Biochemist: The target is alpha-amylase from Mycobacterium tuberculosis, possibly just one domain of it: MQPFITRLNIIRRLHPAFQQLRTIHFHHVDNDALLAYSKFDPATGDCVLVVVTLNAFGPEEATLWLDMAALGMEDYDRFWVRDEITGEEYQWGQANYIRIDPARAVAHIINMPAVPYESRNTLLRRR

The starting binder is a nanobody: QVQLVESGGGLVQAGDSLRLACAASGITGIIELVGWFRQAPGKEREYIARITRSGKSIYYADSVKGRYTISRDNAKNTAYLQMNSLKPEDTANYYCAAVELLITSDEVRRSLYWGQGTQVTVSS

A model of the two together, with the target as the first chain:
């Protein structure tokens, strides 16, 4: 528990997207026991996606359907992501398998590709 | 603070039905998930069912699948467990648990609450 809490604090310090107040965006998950949302930093484009389980009792799994426009992407794009807690890397697209087990991890924090500069002001104005 | 109160337990005969309720009060956020558990004497607590706020995502343990139905009435902040075809093996203390969700612009916070339990006894 102590190393995991320390890891989360380090991740928060490394990702300025966690300090943004108006860039939270929810993505579709086909299991209501899971939530997925992204945040980005308008200055750097830093982008994180957080998977949260609402089930403290057992594992949950789902397909995550990303709102690709909210990430500054086209629906057909493929890209590499890194889970900041486990260090594992995956190739993702619009539809992605996710699983979270509360016995192993409190949340998943996914390092997403940075939002391109050309997209940042358009995404903010869509608010 | 959320408080959960179970009701509807009692003594019944094998083959009977029983309906448990889990009423929530003191809600500040949204109750997104309600689960049911049971613990028989000398056994570990068993996770038997859960339902999300939309009612679209439901889980049952194999031990109760087909005999138990979980539901919820969001207007009353109450979840239900309908138990049919009860067996002596279903004798246990039944607990509900709820996850309260509070979403702000910069965080997602969840809190877990437990009821005190209601006893179900099934005689042969």

Numbering each chain sequentially, where do the two meet?

Structural biologist: On a largely hydrophobic patch, including the target's Phe26, Leu35, Tyr37, Leu54 and Phe57, which is covered mainly by the nanobody's CDR3 and framework. CDR2 meets a polar edge formed by the target's Asn31, Asp32 and Glu60. All the structures and outcomes here are computed predictions, untested by experiment.

Biochemist: Taking the starting nanobody as the working design, does changing its lysine 56 to aspartate damage predicted binding?

Structural biologist: It doesn't; predicted binding is stable. This CDR2 lysine only grazes the target's Asp32, and the aspartate makes no lasting contact, which probably explains why reversing the charge matters so little. Lysine stays.

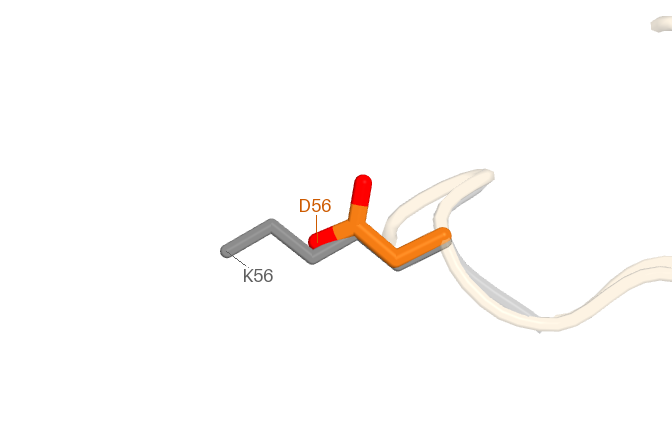
Lysine 56 to aspartate, with the old binder laid onto the new pose and no target residue near enough to draw; close-ups show old side chains in gray, new ones in orange and target residues in blue. In every panel, a dashed line is a polar contact in that particular model; only those that persist from model to model count as bonds in the text.

Biochemist: Should I expect isoleucine 103 to valine, in CDR3, to boost binding?

Structural biologist: No, expect essentially no change. Both side chains rest against the target's Phe26, so isoleucine's extra carbon seems dispensable. With nothing gained, the working design keeps isoleucine.

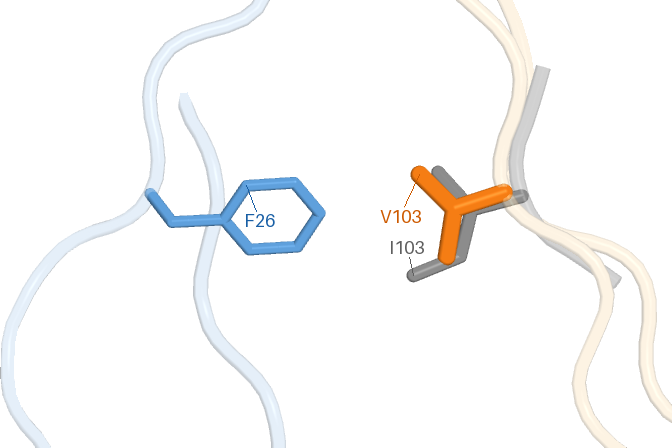
Isoleucine 103 to valine, with the target's Phe26.

Biochemist: Would a CDR1 mutant with glutamate 32 to arginine be predicted to lose its grip?

Structural biologist: No, its modelled grip stays about the same. Arginine keeps glutamate's contact with the target's Leu54 and adds a hydrogen bond to the backbone of the target's Asp32. Elsewhere some contacts form and others lapse, perhaps cancelling out. Glutamate remains.

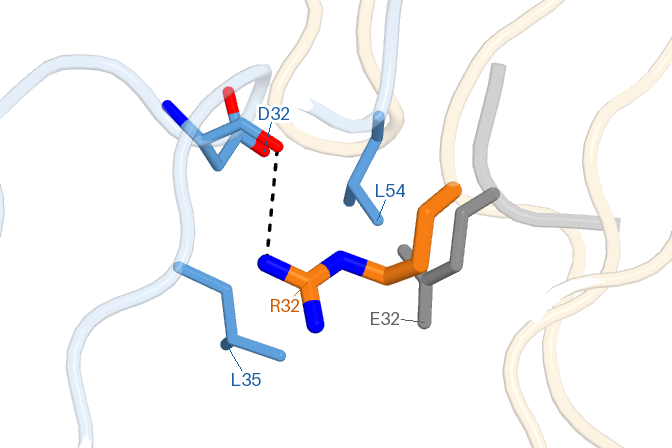
Glutamate 32 to arginine, with the target's Asp32, Leu35 and Leu54.

Biochemist: Is valine 108 to tryptophan, in CDR3, neutral for predicted binding?

Structural biologist: No, it's predicted to be beneficial. Valine touches the target's Phe26 and Tyr37, whereas tryptophan lies against the target's Leu35, Tyr37 and Val52 and hydrogen-bonds to that tyrosine. The broad indole ring probably covers hydrophobic surface that valine cannot reach. This mutant becomes the working design.

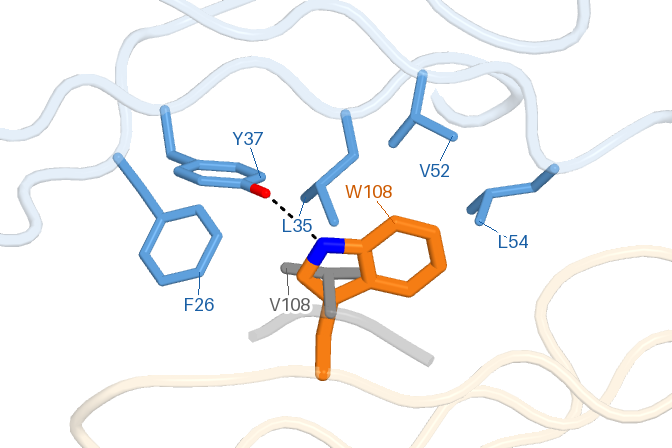
Valine 108 to tryptophan, with the target's Phe26, Leu35, Tyr37, Val52 and Leu54.

Biochemist: On that background, does glutamate 32 to tyrosine harm binding in the model?

Structural biologist: It does; predicted binding suffers. The glutamate touches the target's Leu54 and now sits near the like charge of the target's Asp32, so removing it might look helpful. But the mutant has no reliable pose, leaving no contacts to explain the decline. Since arginine was tolerated earlier, a rigid ring may fit less well than a flexible chain. Glutamate is retained.

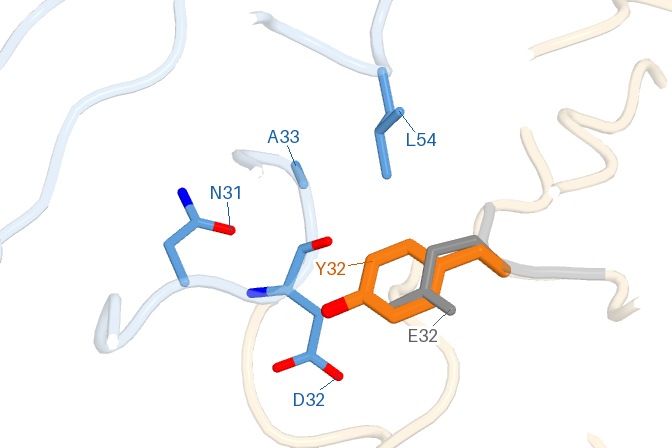
Glutamate 32 to tyrosine, laid onto the earlier pose, with the target's Asn31, Asp32, Ala33 and Leu54.

Biochemist: Should I expect better binding from tryptophan 108 to phenylalanine?

Structural biologist: No, expect a decline. Phenylalanine holds none of tryptophan's contacts with the target's Leu35, Tyr37 and Val52, and it cannot donate the hydrogen bond. The whole pose shifts, and the nanobody's Tyr47 loses its hydrogen bond to the target's Asn55. A smaller aromatic ring apparently fails to anchor the loop, so tryptophan stays.

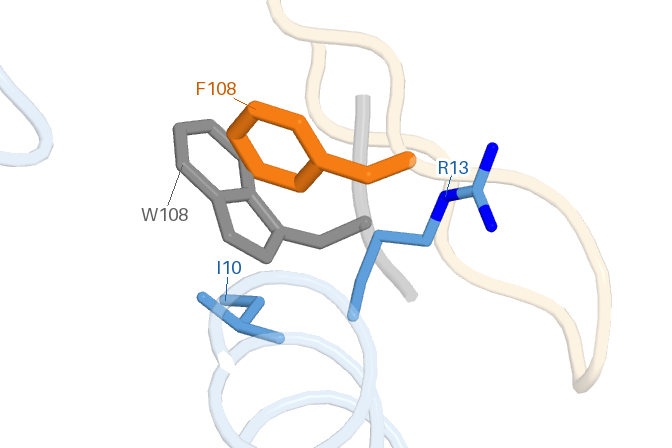
Tryptophan 108 to phenylalanine, with the old binder laid onto the new pose and the target's Ile10 and Arg13 drawn.

Biochemist: If the substitution were tryptophan 108 to asparagine, would the modelled grip loosen?

Structural biologist: Yes, it's predicted to loosen greatly, and no trustworthy pose emerges. Asparagine can donate a hydrogen bond, but it is small and polar, and presumably cannot replace tryptophan's packing against the target's Leu35, Tyr37 and Val52. The working design is unchanged.

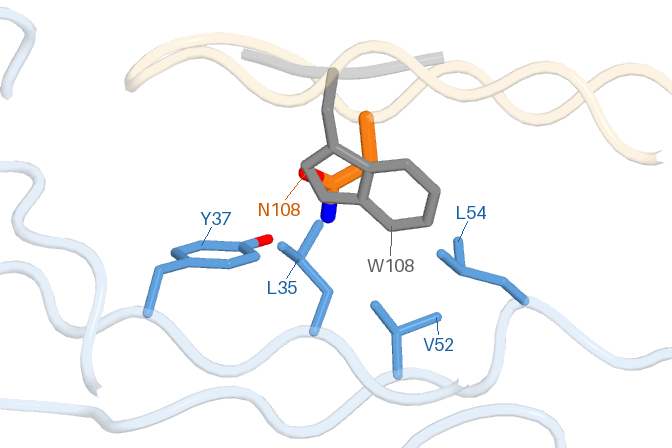
Tryptophan 108 to asparagine, laid onto the earlier pose, with the target's Leu35, Tyr37, Val52 and Leu54.

Biochemist: Is leucine 112 to threonine, further along CDR3, a neutral change in the predictions?

Structural biologist: Yes, roughly neutral. Leucine leans on the target's Phe57, while the shorter threonine only brushes it. The nanobody's Phe37, Tyr47 and Trp114 also surround that ring, which may make one contact expendable. Leucine is kept.

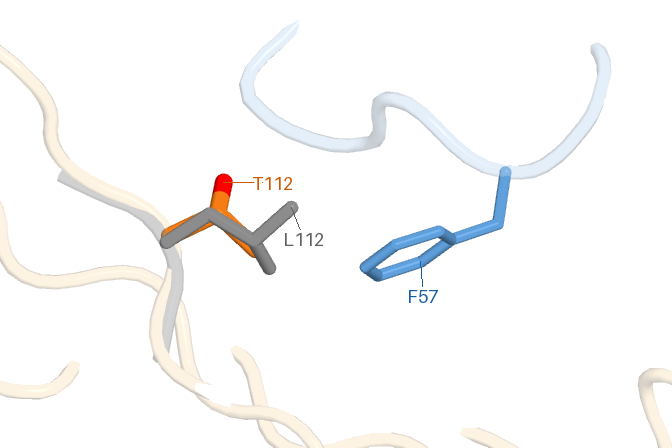
Leucine 112 to threonine, with the target's Phe57.

Biochemist: And does leucine 112 to lysine damage computed binding?

Structural biologist: It does; computed binding weakens. Lysine still reaches the target's Phe57 and adds the target's Ala56, but the pose moves and the nanobody's Ser54 loses a backbone hydrogen bond to the target's Asp32. Given that threonine is tolerated, the likely trouble is a full charge beside a hydrophobic patch. Leucine stays.

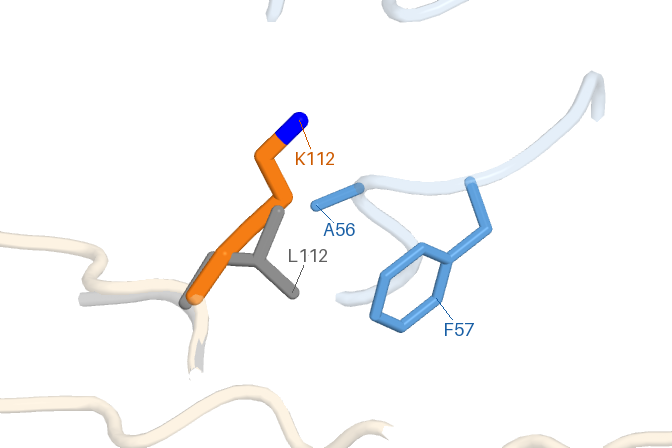
Leucine 112 to lysine, with the old binder laid onto the new pose and the target's Ala56 and Phe57 drawn.

Biochemist: Should I expect threonine 52 to valine, in CDR2, to boost binding?

Structural biologist: Yes, a boost is predicted. Threonine sits against the target's Asp32 and Ala33, and valine here touches just the aspartate, so the contacts don't explain the gain. Threonine's hydroxyl makes no hydrogen bond to the target, and a methyl in its place may be easier to bury. Valine joins Trp108 in the working design.

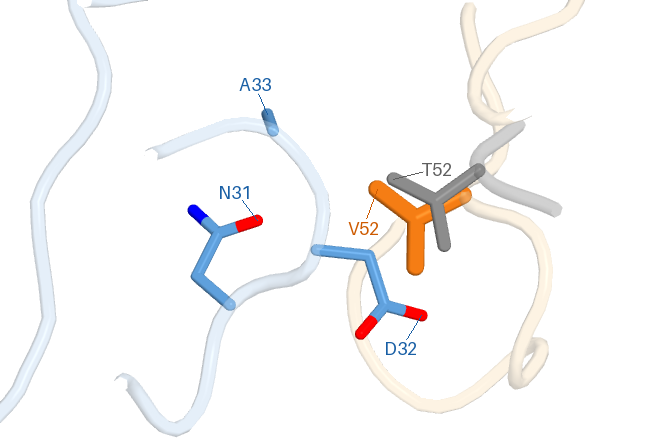
Threonine 52 to valine, with the target's Asn31, Asp32 and Ala33.

Biochemist: Would a mutant with arginine 50 to lysine, also in CDR2, lose grip in the model?

Structural biologist: No, its predicted grip tightens. Either residue forms a salt bridge with the target's Glu60. With lysine, though, the nanobody's Arg53 gains a salt bridge to the target's Asp32, and its Ser57 hydrogen-bonds to the target's Asn31. The slimmer side chain may let the loop settle against this polar edge. Lys50 is carried forward.

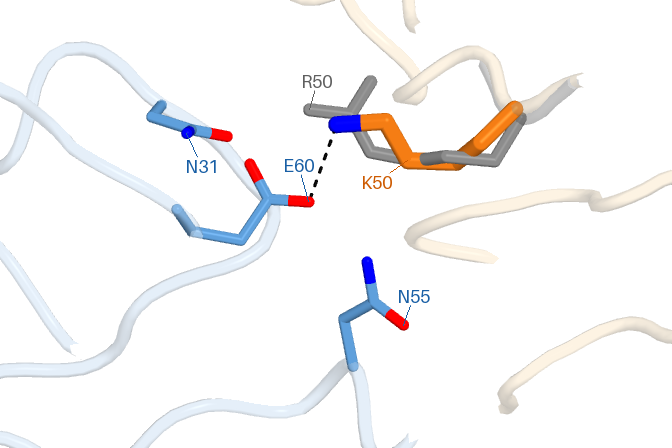
Arginine 50 to lysine, with the target's Asn31, Asn55 and Glu60.

Biochemist: With Val52 and Lys50 now in the nanobody, is tryptophan 108 to phenylalanine predicted to be neutral?

Structural biologist: No, it's predicted to be severely detrimental. Tryptophan here spans the target's Phe26, Leu35, Tyr37 and Val52, while the phenylalanine mutant cannot be placed with confidence. The CDR2 gains apparently don't compensate for the smaller ring, so tryptophan remains.

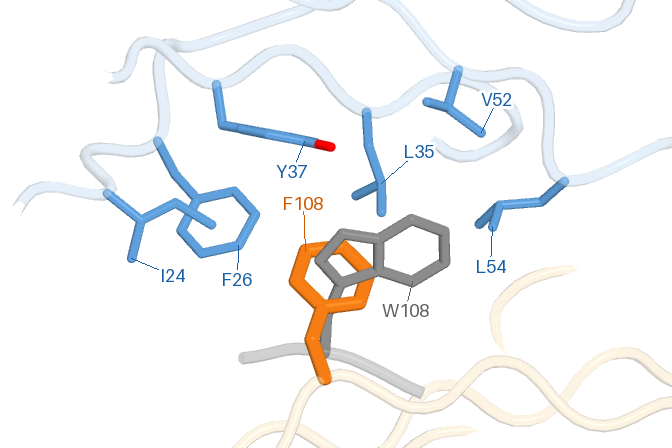
Tryptophan 108 to phenylalanine, laid onto the earlier pose, with the target's Ile24, Phe26, Leu35, Tyr37, Val52 and Leu54.

Biochemist: Does arginine 110 to leucine, in CDR3, hurt predicted binding?

Structural biologist: It does; predicted binding suffers badly. Arginine lies against the target's Leu54, and leucine touches both that residue and the target's Leu8. However, the nanobody's Arg53 loses its salt bridge to the target's Asp32, its Leu33 leaves the target's Ala33 and Leu54, and CDR3 picks up the target's Met1 and Arg12. This suggests a rearranged interface that arginine may help prevent. Arginine stays.

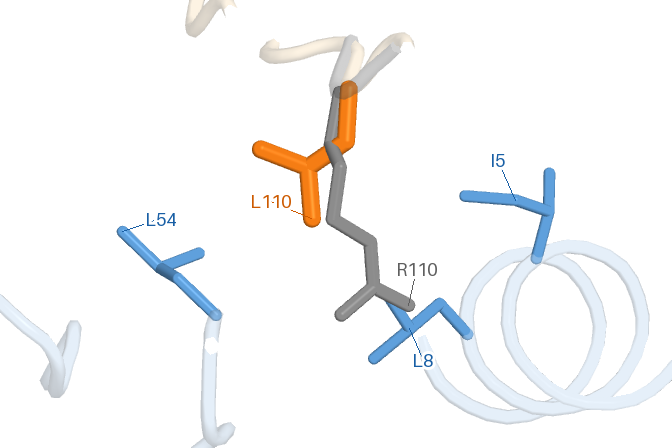
Arginine 110 to leucine, with the old binder laid onto the new pose and the target's Ile5, Leu8 and Leu54 drawn.

Biochemist: Should I expect a boost in binding from aspartate 106 to lysine, in the same loop?

Structural biologist: No, expect little difference. Aspartate only skims the target's Leu21, Arg22 and Ile24, and lysine skims the same leucine and isoleucine. The position seems too peripheral for its charge to matter, and aspartate is retained.

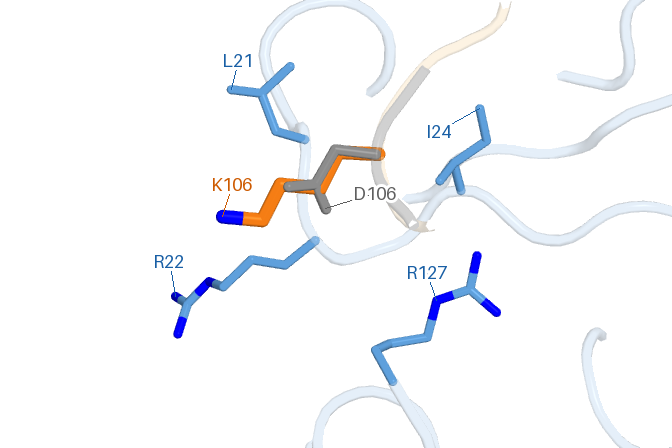
Aspartate 106 to lysine, with the target's Leu21, Arg22, Ile24 and Arg127.

Biochemist: Would leucine 112 to phenylalanine loosen the computed grip?

Structural biologist: No, the computed grip is much the same. One might imagine ring stacking with the target's Phe57, but phenylalanine makes no steady contact where leucine does. The nanobody's Leu33 also slips off the target's Leu54. As with threonine, the packing at 112 looks dispensable. The working design keeps leucine.

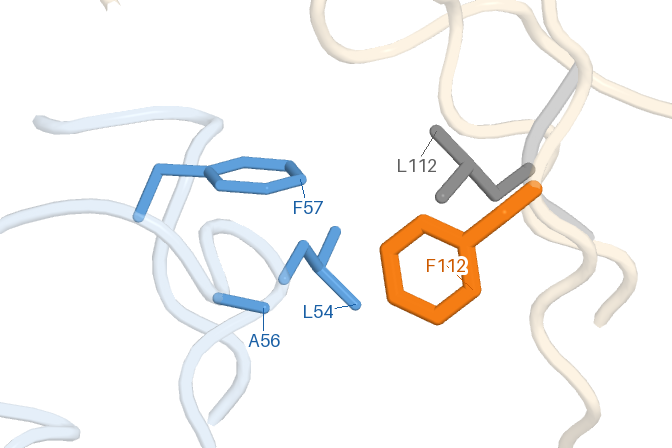
Leucine 112 to phenylalanine, with the target's Leu54, Ala56 and Phe57.

Biochemist: Is leucine 112 to methionine neutral for modelled binding?

Structural biologist: Yes, it's predicted to be neutral. Methionine, similarly hydrophobic, takes over leucine's contact with the target's Phe57, and the nanobody's Leu33 loses touch with the target's Ala33 at no evident cost. Leucine stays.

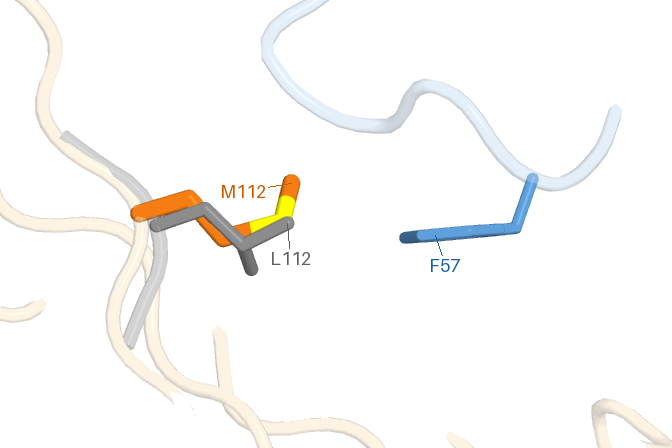
Leucine 112 to methionine, with the target's Phe57.

Biochemist: Which design comes out best overall?

Structural biologist: The one combining valine 108 to tryptophan, threonine 52 to valine and arginine 50 to lysine. It is predicted to bind far better than the starting nanobody, with a confidently modelled interface: QVQLVESGGGLVQAGDSLRLACAASGITGIIELVGWFRQAPGKEREYIAKIVRSGKSIYYADSVKGRYTISRDNAKNTAYLQMNSLKPEDTANYYCAAVELLITSDEWRRSLYWGQGTQVTVSS

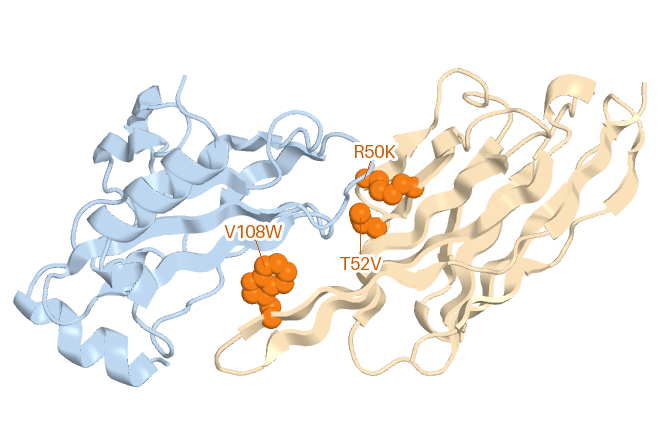
The whole final complex, with the target in pale blue, the binder in pale orange and the side chains that differ from the start as orange spheres.

Biochemist: So what does this target want from a binder?

Structural biologist: The predictions favor a large hydrophobic anchor, specifically tryptophan, at nanobody position 108, covering the target's Phe26, Leu35, Tyr37 and Val52. The nanobody's Leu33, Leu101 and Ile103 extend that packing, and its Phe37, Tyr47 and Trp114 surround the target's Phe57, though of these only 103 is varied.

At the polar edge, they favor lysine at nanobody position 50, paired with the target's Glu60, and a small nonpolar valine at 52. Alongside, the nanobody's Arg53, Ser54 and Ser57 supply a salt bridge and hydrogen bonds to the target's Asp32 and Asn31. Arginine is worth keeping at 110, against the target's Leu54.

Nanobody positions 56 and 106 tolerate charge reversal, and 112 accepts several uncharged side chains. The substitutions the predictions argue against are phenylalanine or asparagine at 108, leucine at 110, lysine at 112 and tyrosine at 32.